Student: The target is small ribosomal subunit protein bS16 from the Microgenomates group.

Target sequence: MLKIKLAPHGKKGDIQYRIVVAEENSKITGRWIDHLGFYRPRTKELVVDESEVKRWISLGAQPTEKIRRLLKIH

Starting minibinder: PEEITVNASERVGRRLFRRMMDFIERERIPAVLVIKRAEGGRASLILTAEGENFERARNYMLEHLRELEGEDQ

Predicted starting complex, target first:
């Protein structure tokens, strides 16, 4: 099952998240299928490909709860 | 905060989005950038930022938009 999720990226004290499409078990492999943007909580930088997010959802990808809140998707 | 919307073909818009994402991440620019589908299979990029951060990101965006439009046409 494909998920749209926040994947940790960066170093201690400078954490950011990539917005990715990945298989549900990607934690085991650490691989992602597509990179849709990033979010940095400290500075609230938000870069996102909304059209690709919507496309992947239409193809059956499930956004995580964090993604839904961040992008304001129900 | 200040905002600019740029419309382009899907191909140009996606390439510009990737350049903008790399730029914002690399330069650590406090900004919000969204790419959306627009009518006719076109893309819309919306940049929001404040002050000098807006000017830096907007100038980069417009410069690269012109470059990409020239290459694609």
């Amino acid at each position: 099952m494909l998920k749209i999720k926040l994947a940790p990226h960066g170093k201690k004290g400078d954490i950011q998240y990539r917005i990715v499409v990945a298989e549900e078990n990607s934690k085991i492999t650490g691989r992602w299928i597509d990179h849709l943007g990033f979010y940095r909580p400290r500075t609230k930088e938000l870069v996102v490909d909304e059209s690709e997010v919507k496309r992947w959802i239409s193809l059956g990808a499930q956004p995580t709860e964090k993604i839904r809140r961040l992008l304001k998707i129900h | 905060p200040e905002e600019i919307t740029v419309n382009a073909s899907e191909r140009v818009g996606r390439r510009l989005f990737r350049r903008m994402m790399d730029f914002i991440e690399r330069e650590r620019i406090p900004a919000v950038l969204v790419i959306k589908r627009a009518e006719g299979g076109r893309a819309s990029l919306i940049l929001t930022a404040e002050g000098e951060n807006f000017e830096r990101a907007r100038n980069y965006m417009l410069e690269h938009l012109r470059e990409l439009e020239g290459e694609d046409q």

Tutor: Every structure here, and every gain, loss or lack of change, is computed rather than measured.

Student: What does the first step, p.Ile29Tyr + p.Ile35Tyr, do to the binder?

Tutor: Loop residue Ile29 makes a backbone hydrogen bond to target Glu45, while strand residue Ile35 pairs with the backbone of target Val48, Glu50 and Ser51 and rests against Asp49. Computed binding hardly moves, so neither substitution is kept. The tyrosines preserve most contacts, probably because backbone bonds depend little on the side chain.

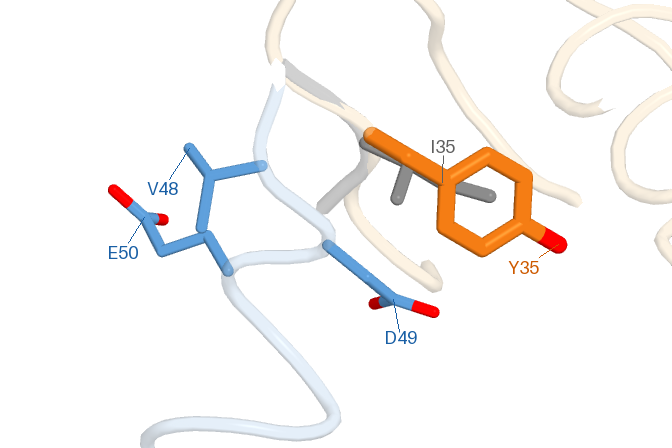
Binder p.Ile35Tyr, old side chain gray and new orange, with target Val48, Asp49 and Glu50 in blue. In every panel, a dashed line is a polar contact in that particular model; the text follows the consensus of the predictions, so the two can differ.

Student: And p.Glu25Leu + p.Ile35Tyr?

Tutor: Glu25, on the binder's first helix, hydrogen-bonds to target Gln16 and touches Phe38. The variant is about as likely to bind, by the model, and is set aside. Leu25 lies against both residues, suggesting that hydrogen bond is dispensable.

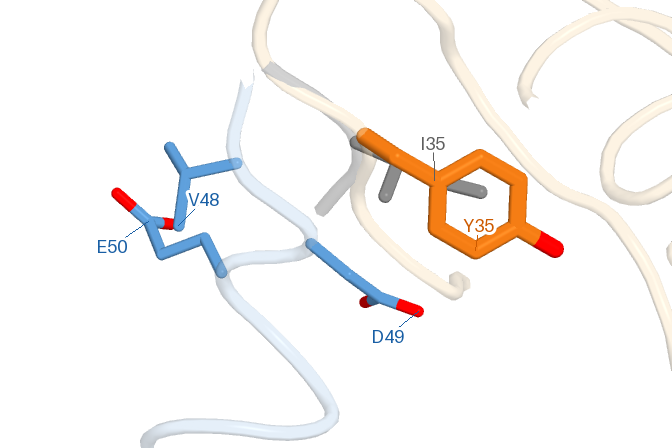
Binder p.Ile35Tyr beside target Val48, Asp49 and Glu50.

Student: What about p.Phe17Glu + p.Lys36Leu?

Tutor: Helix residue Phe17 covers target Val47, Val48 and Asp49, and strand residue Lys36 touches target Glu50. Computed binding goes down sharply, with no reliable placement of the binder. Glutamate probably suits neither the valines nor the acidic aspartate, though either substitution could contribute.

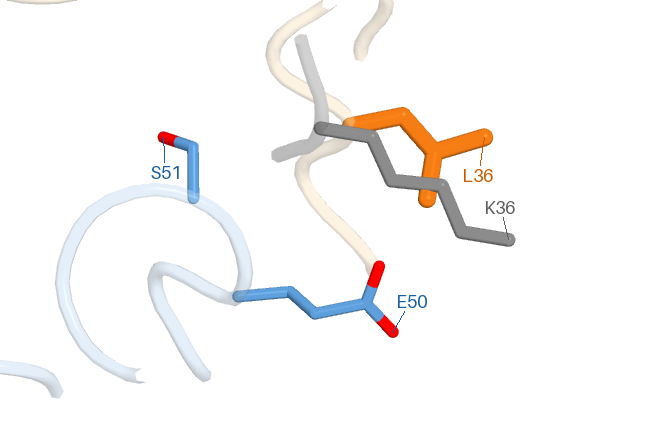
Binder p.Lys36Leu, overlaid on the earlier pose, near target Glu50 and Ser51.

Student: How does p.Val32Ala fare?

Tutor: Val32, in the binder's loop, leans on target Leu46. Computed binding stays level, so the starting design remains the best design so far. Alanine only grazes target Leu46 and Val47, so valine's packing seems to add little.

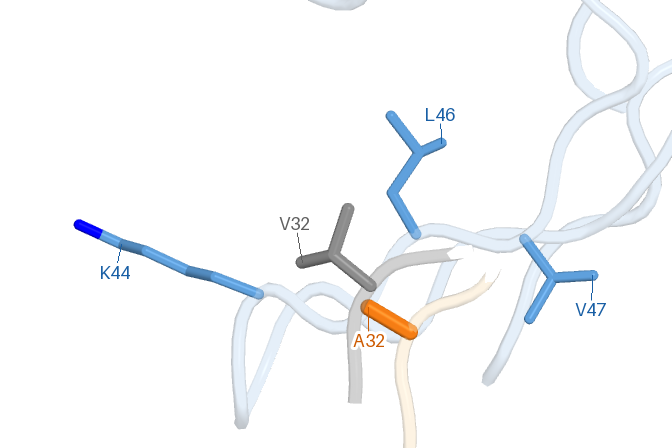
Binder p.Val32Ala with target Lys44, Leu46 and Val47.

Student: And p.Phe17Met?

Tutor: This replaces the ring lying over target Val47 to Asp49. The design is far less likely to bind, by the model, and its position is uncertain. Methionine is also hydrophobic, so the ring's flat, rigid shape probably matters.

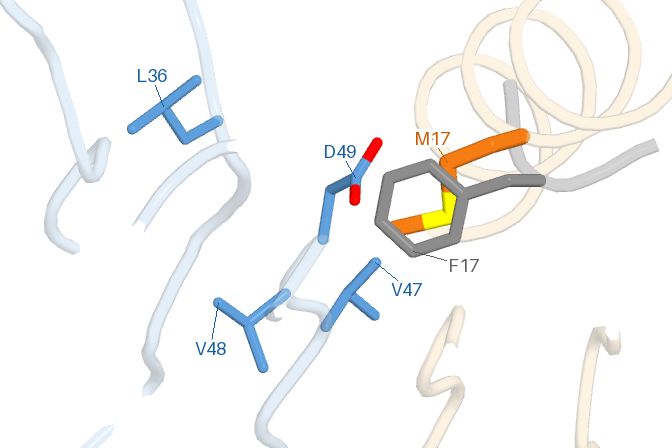
Binder p.Phe17Met with target Leu36 and Val47 to Asp49.

Student: What happens with p.Arg18Tyr + p.Arg28Trp?

Tutor: Binder Arg18, on the helix, has no consistent partner, while loop residue Arg28 forms a salt bridge with target Asp14, near the like-charged target Arg40. Computed binding drops steeply, leaving no dependable complex. Losing that bridge may contribute, but the substitutions aren't separated.

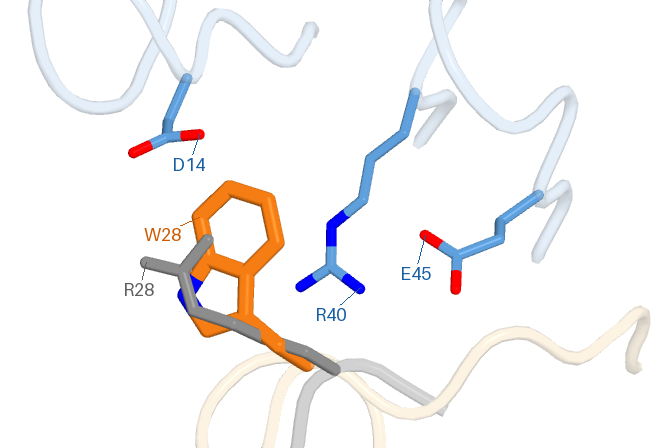
Binder p.Arg28Trp with target Asp14, Arg40 and Glu45.

Student: And p.Phe17Leu + p.Arg28Ala?

Tutor: These remove the ring on the target's valines and the bridge to its Asp14. By the model, binding is much less likely, and no clear arrangement emerges. Either loss could be responsible.

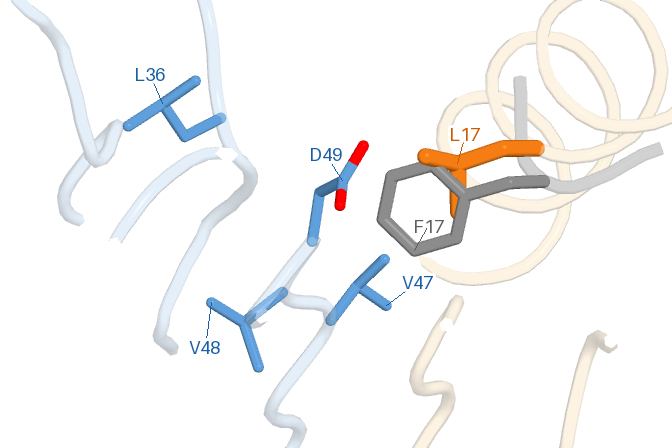
Binder p.Phe17Leu with target Leu36 and Val47 to Asp49.

Student: What of p.Arg28Glu + p.Val34Leu?

Tutor: Arg28 bridges to target Asp14, and strand residue Val34 touches target Val48 and Glu50. Computed binding goes down, without a trustworthy pose. Glutamate might repel Asp14, although the leucine's share is unknown.

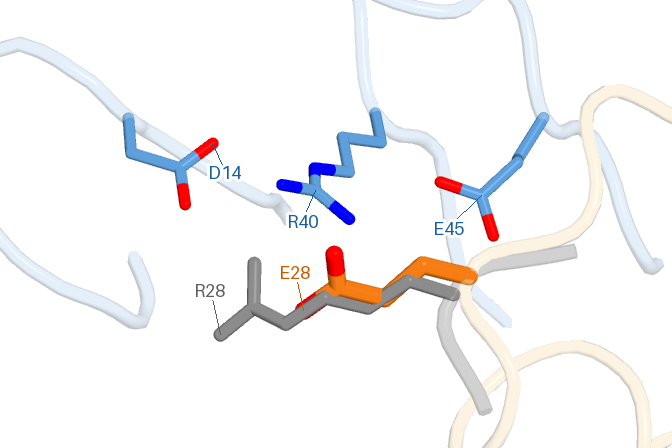
Binder p.Arg28Glu with target Asp14, Arg40 and Glu45.

Student: How about p.Val34Phe + p.Lys36Phe?

Tutor: Both old residues touch target Glu50, and Val34 also meets target Val48. Computed binding goes up, making this the best design so far. The binder's strand slips by one residue: Phe34 takes over Leu33's backbone bonds to target Leu46 and Val48, and Phe36 takes over Ile35's to target Val48 and Glu50. The phenylalanines rest on target Val47 and Asp49 respectively, which may favor the new alignment.

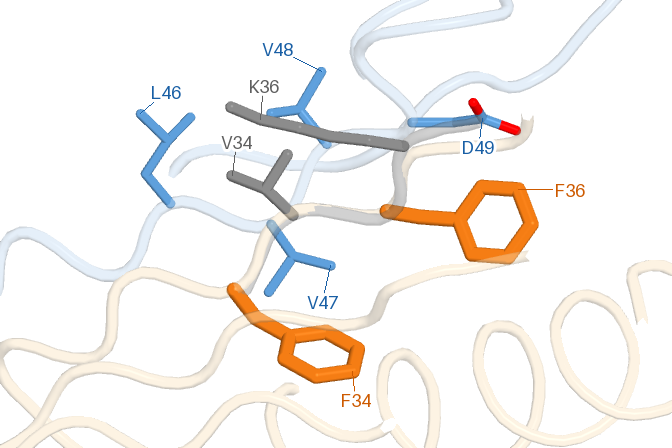
Binder p.Val34Phe + p.Lys36Phe, the old binder overlaid on the new pose, with target Leu46 to Asp49.

Student: From there, what does p.Ile24Thr + p.Pro30Ile do?

Tutor: Helix residue Ile24 sits against target Phe38 and Val47, and loop residue Pro30 against target Thr43. Computed binding falls a long way, and the placement becomes unreliable. Threonine may weaken the hydrophobic patch, or losing proline may loosen the loop.

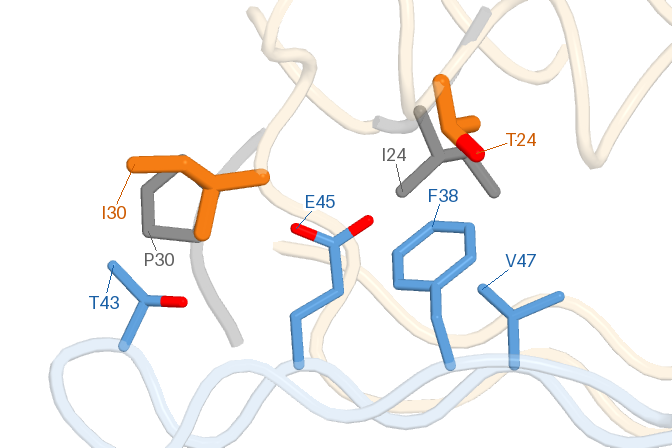
Binder p.Ile24Thr + p.Pro30Ile with target Phe38, Thr43, Glu45 and Val47.

Student: And p.Phe17Val?

Tutor: Phe17 still covers target Val47 to Asp49. The variant is far less likely to bind, by the model, with no settled pose. Valine is probably too short to replace the ring.

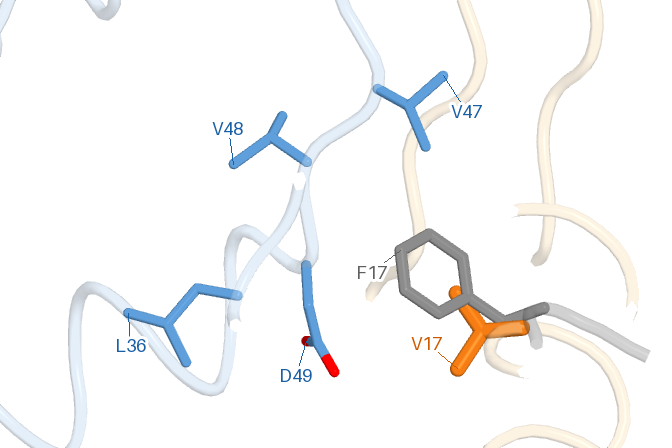
Binder p.Phe17Val with target Leu36 and Val47 to Asp49.

Student: What follows from p.Phe34Met + p.Ile35Leu?

Tutor: Phe34 pairs with target Leu46 and Val48 and touches Val47, while Ile35 now meets target Glu50. Computed binding goes down. The strand slides back, with Met34 against target Val48 and Glu50 and Leu35 making the backbone bonds. This suggests Phe34 helps hold the shifted alignment, though it isn't changed alone.

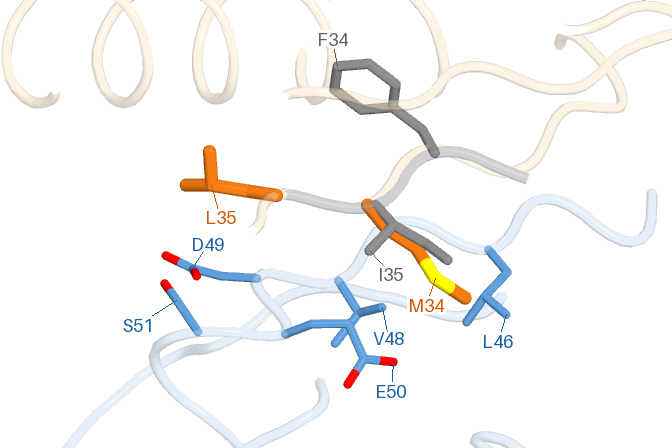
Binder p.Phe34Met + p.Ile35Leu, the old binder overlaid on the new pose, with target Leu46 and Val48 to Ser51.

Student: And p.Pro30Tyr + p.Phe36Asn?

Tutor: Pro30 touches target Thr43, and Phe36 lies along target Val48 to Glu50. There is a large fall in computed binding, and no convincing complex. Both steps replacing Pro30 fare badly, hinting that its rigidity matters, but each includes another substitution.

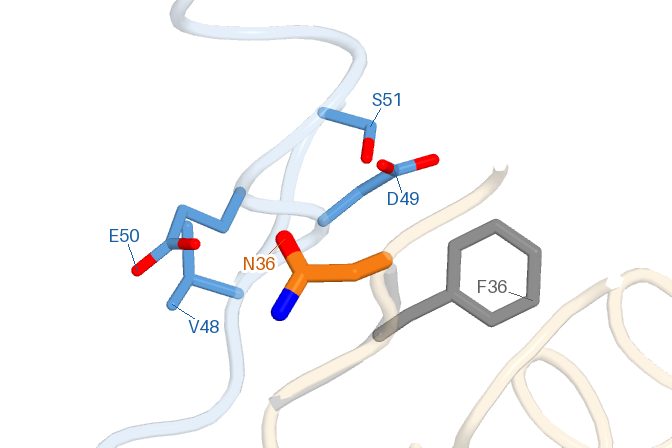
Binder p.Phe36Asn, overlaid on the earlier pose, with target Val48 to Ser51.

Student: What about p.Phe17Asp?

Tutor: Again the ring over target Val47 to Asp49 is replaced. Computed binding plunges, and the binder has no clear position. A short acid probably covers the valines poorly and repels Asp49.

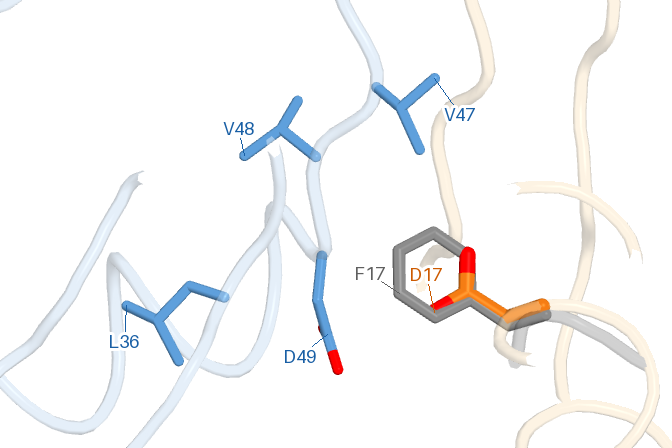
Binder p.Phe17Asp, overlaid on the earlier pose, with target Leu36 and Val47 to Asp49.

Student: And p.Phe17Arg + p.Leu33Ile?

Tutor: Phe17 covers that same patch, and strand residue Leu33 touches target Leu46. By the model, this design is less likely to bind. Ile33 keeps its contact, and Arg17 forms a salt bridge with target Asp49 but leaves the valines. Binder Met21 also loses target His35 and Phe38, so the bridge apparently cannot repay the lost packing.

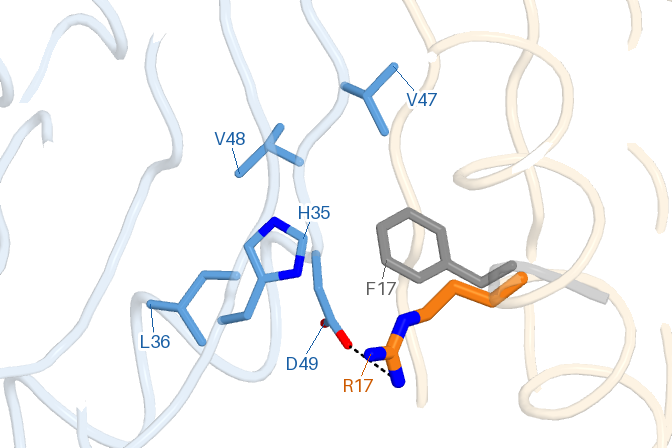
Binder p.Phe17Arg with target His35, Leu36 and Val47 to Asp49.

Student: How does p.Ala31Asn do?

Tutor: Loop residue Ala31 shares a backbone hydrogen bond with target Thr43. Computed binding goes up, and this becomes the best design so far. Asn31 keeps the same bond and binder Val32 gains contact with target Glu45, which doesn't clearly explain the rise.

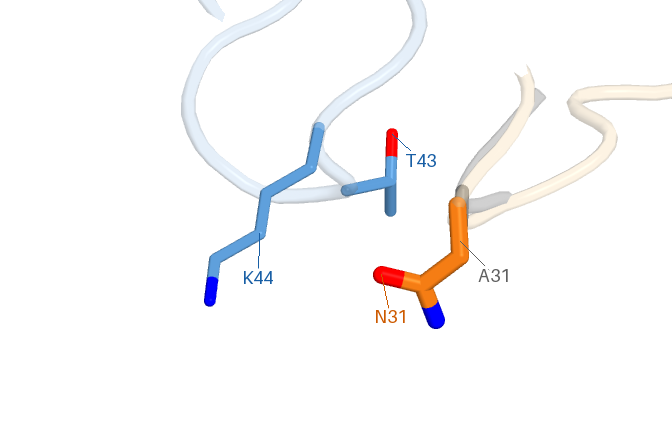
Binder p.Ala31Asn with target Thr43 and Lys44.

Student: And p.Met21Ile?

Tutor: From the helix, Met21 reaches target His35, Gly37, Phe38 and Val47. Computed binding goes down heavily. Isoleucine retains only Phe38, probably because its shorter, branched chain cannot stretch across the patch.

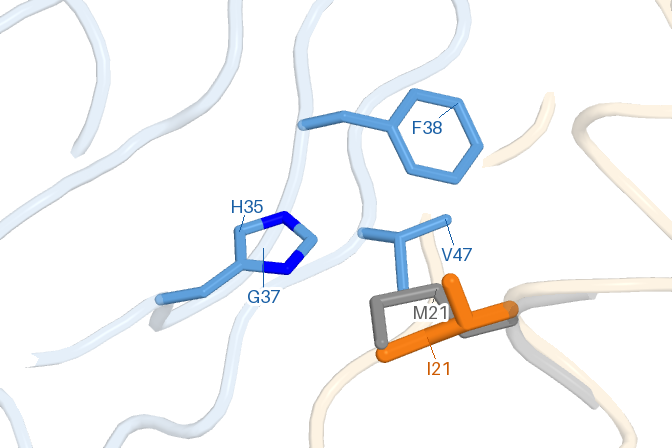
Binder p.Met21Ile with target His35, Gly37, Phe38 and Val47.

Student: What about p.Val32Ala + p.Phe36Lys?

Tutor: Val32 touches target Glu45 and pairs with Leu46, while Phe36 pairs with target Val48 and Glu50 and rests on Asp49. The design is far more likely to bind, by the model, and both substitutions are kept. The backbone bonds survive, and Lys36 adds a salt bridge to target Asp49 and hydrogen bonds to Ser51. Binder Arg18 gains a bridge to target Asp34, while binder Arg14 loses its bridges to target Asp49 and Glu52.

In the shifted alignment, the restored lysine plausibly suits this acidic spot better than a ring. It cannot take sole credit, since p.Val32Ala was tried alone only in the old alignment.

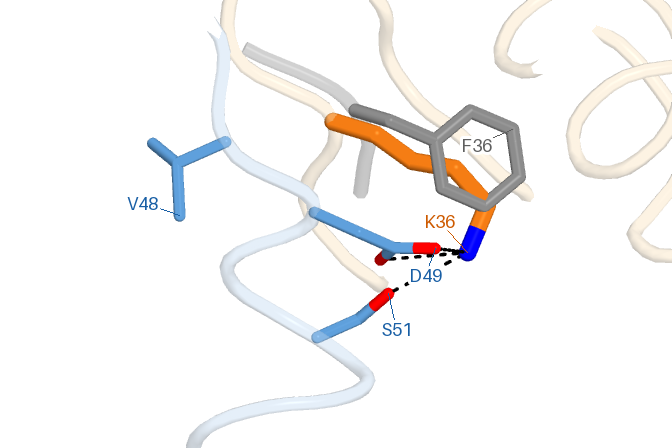
Binder p.Phe36Lys with target Val48, Asp49 and Ser51.

Student: Which design is best overall?

Tutor: That one, which carries p.Ala31Asn + p.Val32Ala + p.Val34Phe relative to the start. Its computed binding is far higher, and its interface is confidently predicted.

Final sequence: PEEITVNASERVGRRLFRRMMDFIERERIPNALFIKRAEGGRASLILTAEGENFERARNYMLEHLRELEGEDQ

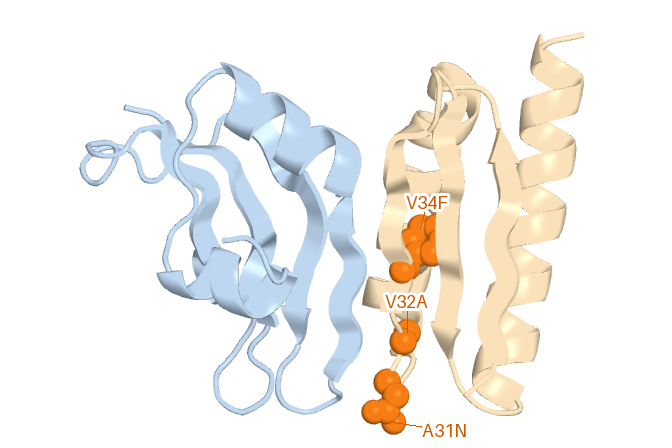
The final complex, target pale blue and binder pale orange, with side chains that differ from the start as orange spheres.

Student: So what does this target want from a binder?

Tutor: The predictions favor a loop and strand that pair with the target's backbone from Thr43 to Ser51. The preferred combination has binder Asn31 and a small Ala32, aromatic Phe34 on target Val47, and positive Lys36 beside target Asp49. On the binder's helix, they favor Phe17's ring over the target's valines and long, unbranched Met21 reaching target His35 and Phe38.

They disfavor every replacement tried for Phe17, whether aliphatic or charged, and isoleucine in place of Met21. The binder's hydrophobic Ile24, positive Arg28 and rigid Pro30 also look worth keeping, though that evidence comes only from paired substitutions.